User: The target is the carboxypeptidase regulatory-like domain-containing protein from Calycomorphotria hydatis.

Target sequence: MSRIFALLLLCGTLLSAGCSPKSDGPQRYSLSGVVTYNGQPVEYGQVMLSPDRDKGNSGPASVARIQNGEYETFPGKGVVGGAFKVTITSDNPQNEYSDPIFPPYKTTVELPHEATTHDFVVPVK

Starting antibody Fv, numbered sequentially along each chain: VH: QVQLQQSGAELVKPGASVKLSCTPSGFTLIKMYIQWVKQRPEQGLEWIGRIFAGIGLTKYDPKFQGKATITADTSSNTAYLQLSSLTSEDTAVYYCASPRYDYENSELKEYWGQGTTVTVSS VL: DIEMTQSPSSLGVSVGEKVTMSCKSSQNLLRSVRNRNFLAWYQQKPGQSPKLLIYWASTRASGVPDRFTGTGSGTDFTLTISSVKAEDLAVYYCQQIYSPPFTFGAGTKLELK

Co-folded model of the target and the binder:
């Protein structure tokens, strides 16, 4: 977390030893990609990523909306890197009364500690 | 079991604001839609709007634009309805509700809070 | 916005009667994907929250007795109670669930003769 320098300037104006601004939490990295099902882009749904605690990962979960086959985590809402459990759904966020085109798909991924892309293929069952 | 617990009754003056809460139990808000519905005394149901809490996506009925603000705080697992510039027309019971597709049983379920009574009196 | 019109506004019944009530939308609620009509029916008893009875026009919600039947397509929908029980005395609302704002009808009150 390299945000101390900007916050130290603020602490200097407050005349205080021991004034340390809190960090924004763990470094989070942008994740984007495409999602396909049965050879077609998934029109809408969600990609939900939770750090895989069974593999020693921790940190916040991330959720990204799928739109026209594409997803991207919101600014500041990315992933910490490492091992993740992933759930992909096809529910329409604009109409909560629609049924999905496939059941929730669960998988795992290992993500680098940097902004990256990762594509998902939901299997036809 | 999903239950939606709503905040207690409010007695407020005209021109004030009020913030109502809806807290699910048995499920995390980040995966939920929370809808808000108004019912004036002896009147029908009016859909106000909803939020998909995971990404903060909102939609409102146009007649509540500027009156209602729907938010969610996933860290406290609570959704909110704020009503501004209150008038006697805002005296009502306010419900939160959450439709949810149950993939295991291939069925739609819908959960309703118990309602919060807001009374606007001078 | 999609307007929803329910009729009648109230309906007097005796226990054991078959009753029907109407809901009409200002727009077609049928989506060609899965061929579904996006309409829901609710029951609300005094002092209680609404309860979902029917969704997608004709699918009963879990735990709803089979005496409740939803029918109709497009813009015209009907809720039927084949043999009314005392516990069915309530206000019934339709709601279009096609697109937000998800508007309700004004309700049909079912009461004893």
């Amino acid at each position: 977390m390299s945000r101390i320098f900007a916050l130290l300037l603020l602490c200097g104006t407050l005349l205080s030893a021991g004034c340390s601004p809190k960090s924004d939490g763990p470094q989070r990295y942008s994740l984007s990609g495409v999602v396909t099902y049965n050879g077609q882009p998934v029109e809408y749904g969600q990609v939900m990523l939770s750090p895989d605690r069974d593999k020693g990962n921790s940190g916040p979960a991330s959720v990204a909306r799928i739109q026209n086959g594409e997803y991207e985590t919101f600014p500041g809402k990315g992933v910490v890197g490492g091992a993740f459990k992933v759930t992909i759904t096809s529910d329409n966020p604009q109409n909560e009364y629609s049924d999905p085109i496939f059941p929730p798909y669960k998988t795992t991924v290992e993500l680098p500690h940097e902004a990256t892309t990762h594509d998902f293929v939901v299997p036809v069952k | 079991q999903v239950q939606l617990q709503q905040s207690g009754a409010e007695l407020v003056k005209p021109g004030a604001s009020v913030k109502l809460s809806c807290t699910p139990s048995g499920f995390t808000l980040i995966k939920m839609y929370i809808q808000w519905v108004k019912q004036r005394p002896e009147q029908g149901l009016e859909w106000i709007g909803r939020i998909f809490a995971g990404i903060g996506l909102t939609k409102y009925d146009p007649k509540f634009q500027g009156k209602a603000t729907i938010t969610a705080d996933t860290s406290s697992n609570t959704a909110y309805l704020q009503l501004s510039s209150l008038t006697s027309e805002d005296t009502a019971v306010y419900y939160c509700a959450s439709p949810r597709y149950d993939y295991e049983n291939s069925e739609l379920k819908e959960y309703w809070g118990q309602g919060t009574t807001v009374t606007v009196s001078s | 916005d999609i307007e929803m019109t329910q009729s009648p506004s109230s309906l007097g019944v005796s226990v054991g009667e078959k009753v029907t009530m109407s809901c009409k939308s200002s727009q077609n609620l049928l989506r060609s994907v899965r061929n579904r009509n996006f309409l829901a029916w609710y029951q609300q008893k005094p002092g209680q929250s609404p309860k979902l009875l029917i969704y997608w026009a004709s699918t009963r919600a879990s735990g709803v007795p089979d005496r409740f039947t939803g029918t109709g397509s497009g813009t015209d929908f009907t809720l039927t109670i084949s043999s009314v029980k005392a516990e069915d005395l309530a206000v019934y609302y339709c709601q279009q669930i096609y697109s937000p704002p998800f508007t309700f009808g004004a309700g049909t009150k079912l009461e004893l003769k």

All structures and binding effects here are computed predictions, not measurements.

Briefly, what does VH Tyr101Trp + VL Phe102Leu do to binding?

Model: It has essentially no predicted effect. VH Trp101 lies against target Asp99 and Pro100, as the tyrosine does. The smaller VL Leu102 keeps target Tyr97 but gives up Asn95 and Glu96, while VL Phe38 picks up Asn95. The starting design stays.

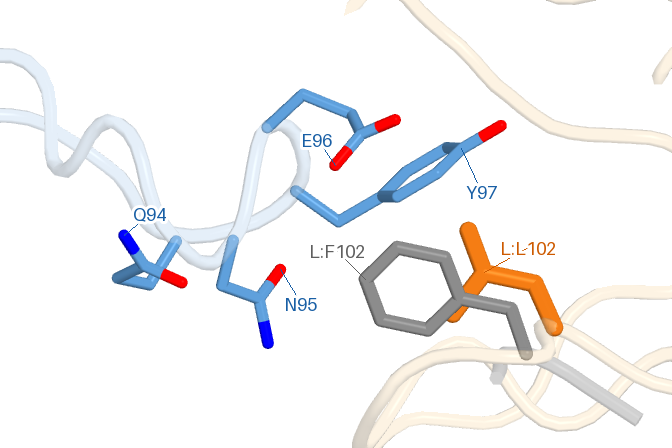
VL Phe102Leu near target Asn95, Glu96 and Tyr97, with the old side chain gray, the new one orange and the target blue. Here and below, any dashes link polar atoms that lie close in one sampled model; some don't hold up in repeat predictions, and the text doesn't count them.

User: Does VH Phe52Leu + VH Leu108Pro + VL Arg34Glu + VL Arg36Leu make the binder less effective?

Model: Yes, it is predicted to be less effective, and no reliable pose emerges. Both VL arginines originally form salt bridges with target Asp99, so removing them and adding a negative charge plausibly hurts. The VH replacements could also disturb packing on target Gln46 and Tyr97.

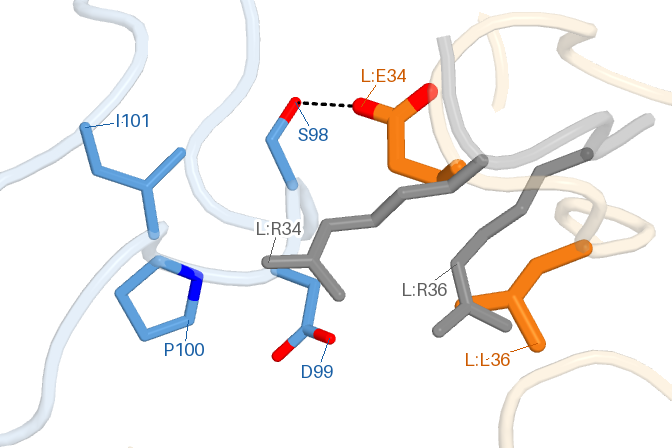
VL Arg34Glu + VL Arg36Leu near target Asp99 and Pro100.

User: Is the VH Leu57Phe mutant a poorer binder than the best design so far?

Model: No, it is modelled as equivalent. The side chain trades target Pro93 for Arg65 and Phe74, apparently an even exchange, and is not kept.

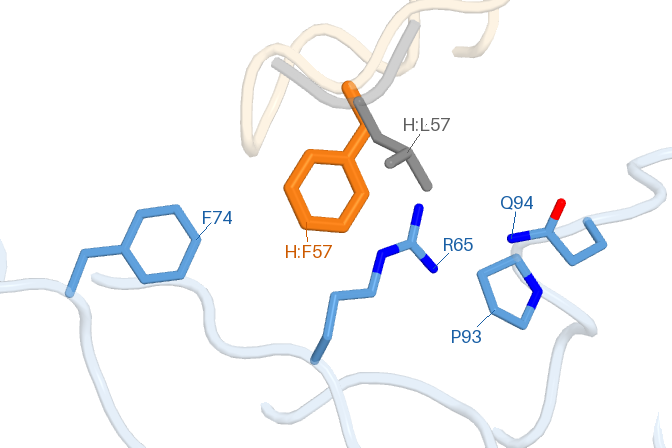
VH Leu57Phe with target Arg65, Phe74 and Pro93.

User: How does VH Tyr103Trp + VH Leu108Phe + VL Pro100Ser + VL Phe102Tyr affect binding?

Model: Predicted binding is about the same. VH Trp103 adds target Phe102 and Pro103 to its contacts, VH Phe108 stays on target Tyr97, and VL Tyr102 hydrogen-bonds to target Glu96 but leaves Asn95. VL Ser100 loses a marginal contact with target Gln94, and VH Arg50 loses its bond to that residue's backbone. Nothing carries forward.

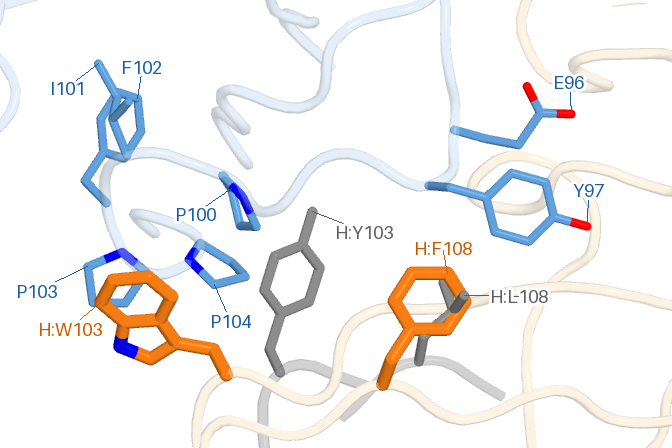
VH Tyr103Trp + VH Leu108Phe with target Tyr97, Pro100, Phe102 and Pro103.

User: Does VL Ile97Tyr weaken binding?

Model: Yes, the prediction is weaker, with no dependable pose. The isoleucine rests against target Tyr97, and its backbone hydrogen-bonds to target Asn95. A bulky ring may not fit there.

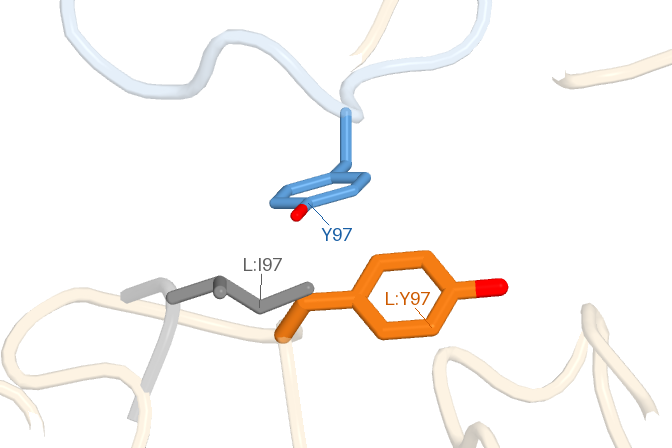
VL Ile97Tyr beside target Tyr97.

User: Is VH Leu57Phe + VH Tyr101Trp + VH Ser106Trp + VL Phe102Leu a poorer binder?

Model: No, it is predicted to bind better, and all four replacements carry forward. VH Ser106 has no stable contact, whereas tryptophan reaches target Pro100, Phe102 and Pro103, whose nonpolar rings suit its broad face. VH Phe57 keeps target Pro93, VH Trp101 keeps Asp99 and Pro100, and VL Leu102 keeps Tyr97. Those three are neutral in earlier mutants, which points toward VH Trp106, though the gain may need the combination.

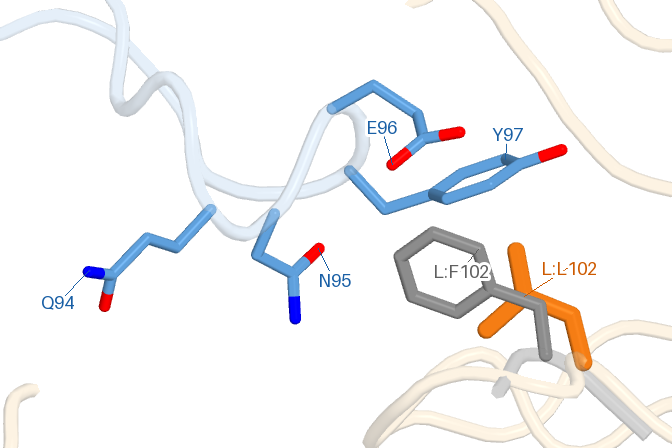
VL Phe102Leu with target Asn95, Glu96 and Tyr97.

User: Briefly, VH Tyr103Leu and binding?

Model: It impairs predicted binding. Leucine still meets target Pro100 and Pro104 but misses Pro103, suggesting that a flat ring covers these prolines better. VH Arg50 also stops packing against target Glu96, and VH Phe57 against Pro93.

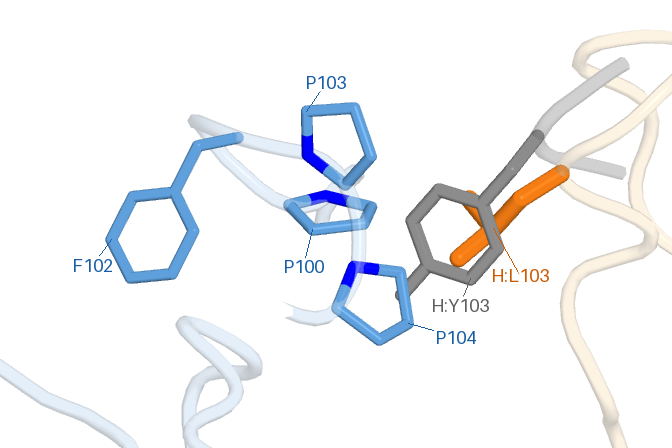
VH Tyr103Leu with target Pro100, Pro103 and Pro104.

User: Does VH Tyr33Leu + VH Trp106Pro make the binder less effective?

Model: Yes, less effective, as computed. VH Leu33 keeps target Glu96 but loses Pro93 and the hydrogen bond to the Asn92 backbone. VH Pro106 abandons the target's Pro100, Phe102 and Pro103 patch. Either missing aromatic could be responsible.

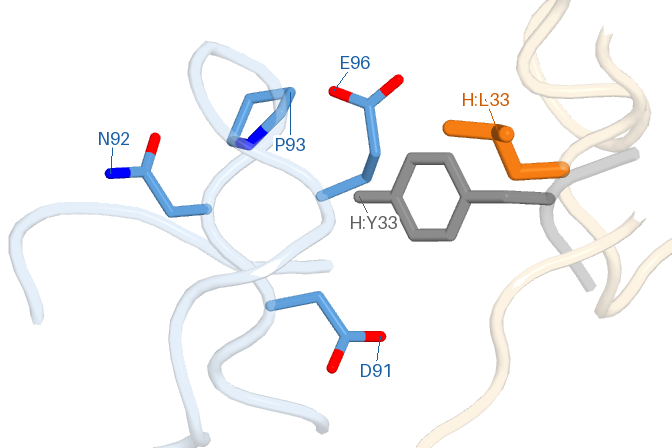
VH Tyr33Leu with target Asn92, Pro93 and Glu96.

User: Is VH Trp101Asn a poorer binder than the best design so far?

Model: Yes, it is expected to be poorer, and its placement on the target is uncertain. Tyrosine and tryptophan both cover target Asp99 and Pro100, which a small polar asparagine probably cannot do.

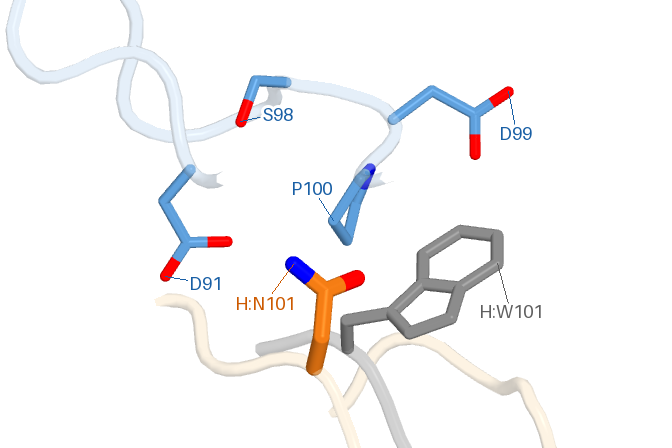
VH Trp101Asn near target Asp99 and Pro100.

User: What does VH Lys31Gly do to binding?

Model: It makes little predicted difference. The lysine's packing against target Met48 disappears, and glycine only grazes Gln46, so that packing seems dispensable. Lysine stays.

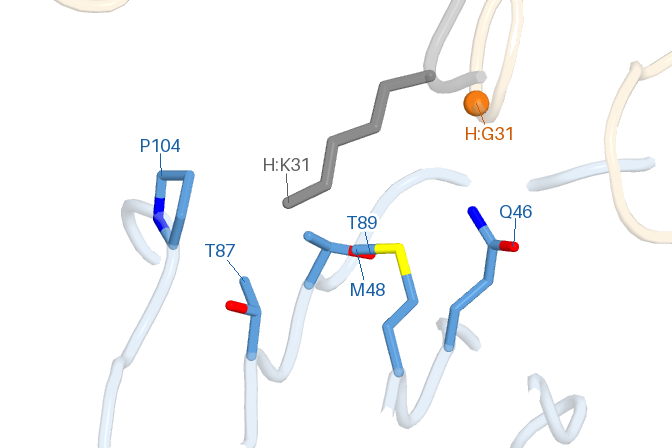
VH Lys31Gly near target Gln46 and Met48.

User: Does VH Lys31Gln + VL Arg36His make the binder less effective?

Model: No, it is modelled as equally effective, and neither replacement is kept. VH Gln31 preserves the contact with target Met48. VL His36 gives up a salt bridge to target Asp99, perhaps tolerably because VL Arg34 still supplies one.

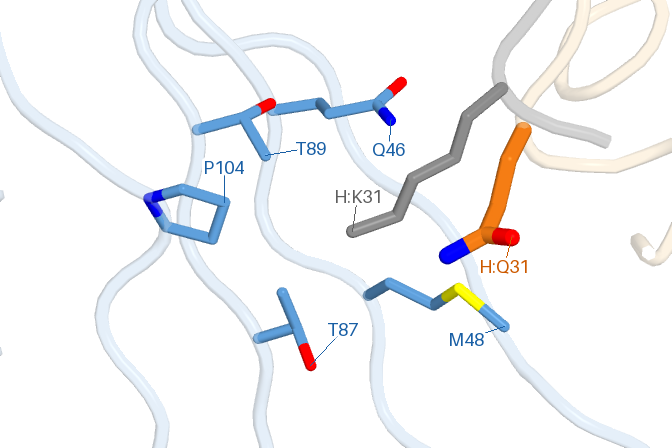
VH Lys31Gln near target Gln46 and Met48.

User: Is VH Ile30Met + VH Phe52Tyr + VH Pro99Val + VL Leu102Ile a poorer binder?

Model: Yes, poorer by prediction. VH Met30 loses target Met48, VH Tyr52 only brushes Gln46, and VL Ile102 loses Tyr97, although VH Val99 retains target Glu96 and Tyr97. Packing thins in several places, so no single replacement can be blamed.

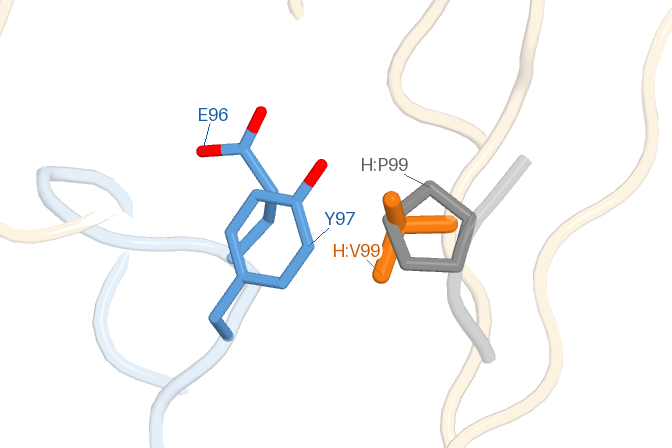
VH Pro99Val beside target Glu96 and Tyr97.

User: Briefly, VH Gly54Pro and binding?

Model: It improves predicted binding and joins the best design so far. Glycine has no lasting contact, and proline only skims target Met48 and Val63. Nearby, VH Phe52 gains target Asp91 and VH Ile55 gains Pro93, though VH Arg50 loses its bond to that proline's backbone. Proline restricts the backbone and may settle CDR-H2 into a favorable shape.

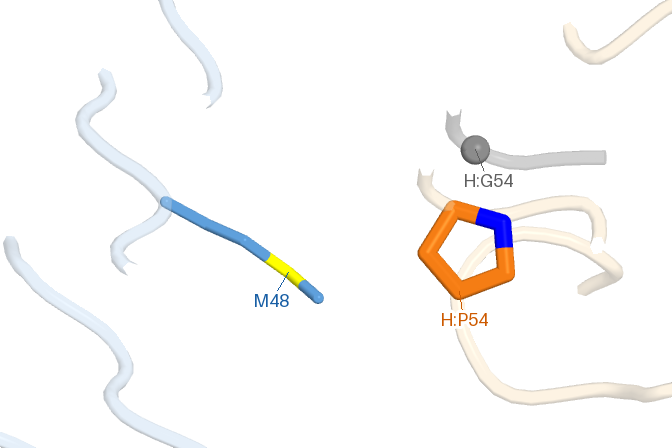
VH Gly54Pro near target Met48.

User: Does VH Gln35Lys + VH Pro99Tyr + VL Ile97Val + VL Leu102Val weaken binding?

Model: Yes, predicted binding is far weaker. All four positions surround target Glu96 and Tyr97. VH Lys35 gains a salt bridge to Glu96, and VL Val97 also reaches it, but VL Val102 leaves Tyr97 and VH Tyr33 loses its bond to target Asn92. VH Tyr99 keeps the proline's partners with much more bulk. Together they may distort a closely fitted pocket.

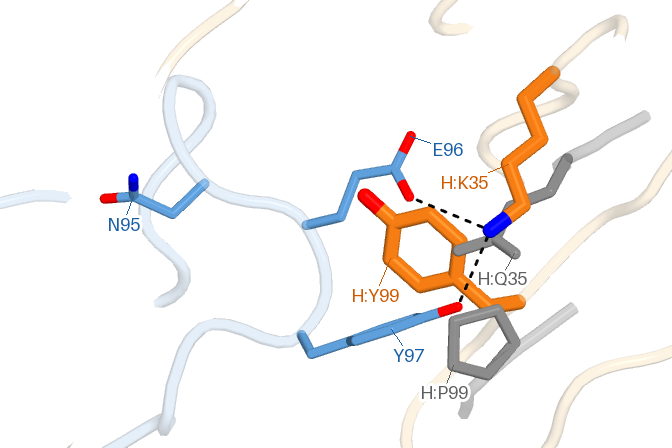
VH Gln35Lys + VH Pro99Tyr with target Glu96 and Tyr97.

User: Is VH Lys31Phe + VH Phe52Met + VH Tyr103His + VL Leu102Phe a poorer binder?

Model: Yes, it is computed to be poorer. VH Phe31 finds target Gln46, Val63 and Arg65, and VL Phe102 regains Asn95 and Glu96. However, VH Met52 loses target Gln46 and Asp91, while VH His103 loses Pro103 and a hydrogen bond to Asp91. The losses may outweigh the gains.

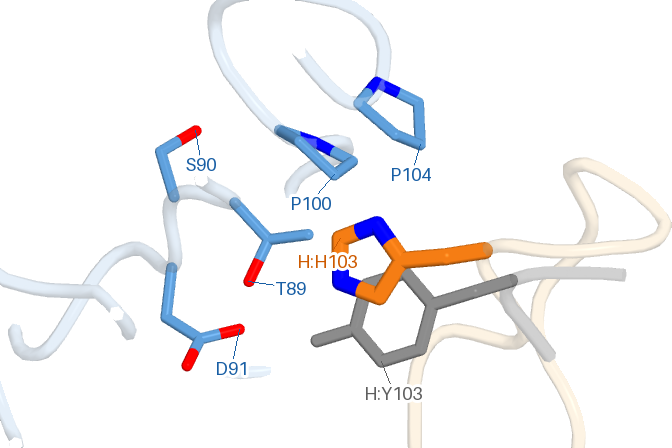
VH Tyr103His near target Thr89, Asp91, Pro100 and Pro104, with the old binder overlaid on the new pose.

User: How does VH Thr28Pro + VL Ser32Pro affect binding?

Model: It improves predicted binding, and both prolines are kept. Neither position holds a contact with the target before or after, so contacts do not explain this. Stiffer loops are one possibility.

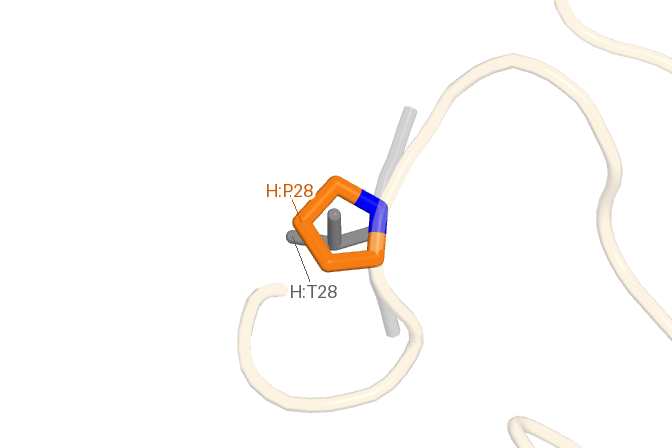
VH Thr28Pro, with no target residue close enough to show.

User: Does VH Phe52Tyr + VH Leu108Met + VL Arg34Gly + VL Leu102Ser make the binder less effective?

Model: Yes, it is predicted to be far less effective. VL Gly34 loses the salt bridge to target Asp99, and VL Ser102 loses the packing against Tyr97. VH Tyr52 hydrogen-bonds to target Asp91 but leaves Gln46, while VH Met108 stays on Tyr97. VH Gln35 also lets go of target Glu96. The combined loss of charge pairing and packing probably matters.

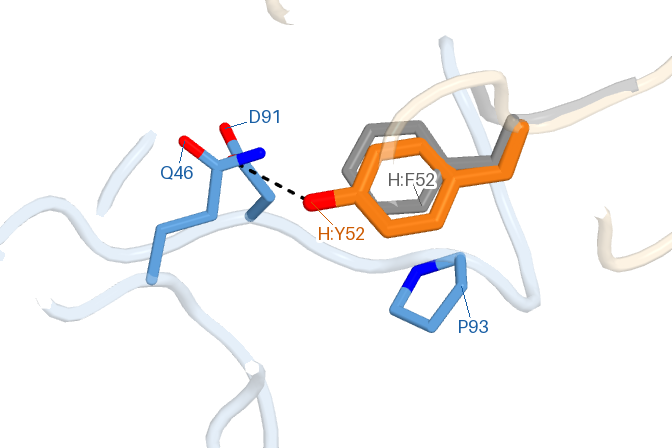
VH Phe52Tyr near target Gln46, Asp91 and Pro93, with the old binder overlaid on the new pose.

User: Which design is best overall, and what does this target want?

Model: The best carries VH Thr28Pro + Gly54Pro + Leu57Phe + Tyr101Trp + Ser106Trp and VL Ser32Pro + Phe102Leu. It is predicted to bind far better than the start, with a confidently modelled interface.

Its sequence: VH: QVQLQQSGAELVKPGASVKLSCTPSGFPLIKMYIQWVKQRPEQGLEWIGRIFAPIGFTKYDPKFQGKATITADTSSNTAYLQLSSLTSEDTAVYYCASPRWDYENWELKEYWGQGTTVTVSS VL: DIEMTQSPSSLGVSVGEKVTMSCKSSQNLLRPVRNRNFLAWYQQKPGQSPKLLIYWASTRASGVPDRFTGTGSGTDFTLTISSVKAEDLAVYYCQQIYSPPLTFGAGTKLELK

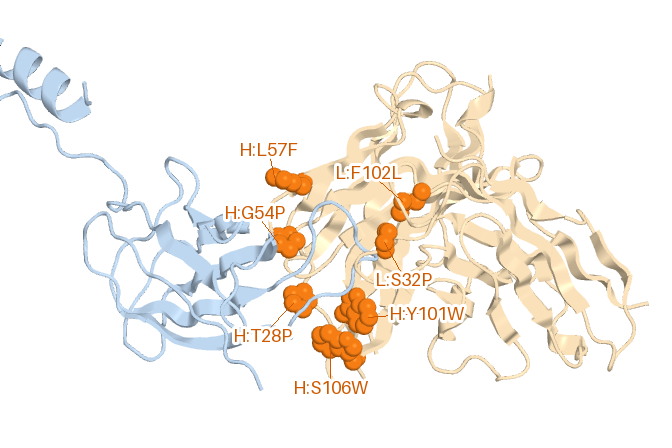
The whole final complex, target pale blue and binder pale orange, with side chains that differ from the start as orange spheres.

The predictions favor a close fit around the target loop from Asp91 to Pro104. Target Glu96 takes a salt bridge from VH Arg50 and a hydrogen bond from VH Gln35. Target Tyr97 sits among nonpolar VH Pro99, VH Leu108, VL Phe38, VL Ile97 and VL Leu102, with hydrogen bonds from VH Gln35 and VH Glu110. Target Asp99 pairs with positive VL Arg34 and VL Arg36, the latter apparently more replaceable.

They also favor large aromatics at VH 101, 103 and 106 against the target's proline-rich stretch, with VH Tyr33 and VH Phe52 covering target Asp91 to Pro93. Proline helps at VH 54, and as a pair at VH 28 and VL 32, while VH 31 tolerates change.

They argue against shrinking those aromatics, stripping the positive charge facing target Asp99, and crowding or hollowing the pocket around target Glu96 and Tyr97, even when doing so adds a salt bridge.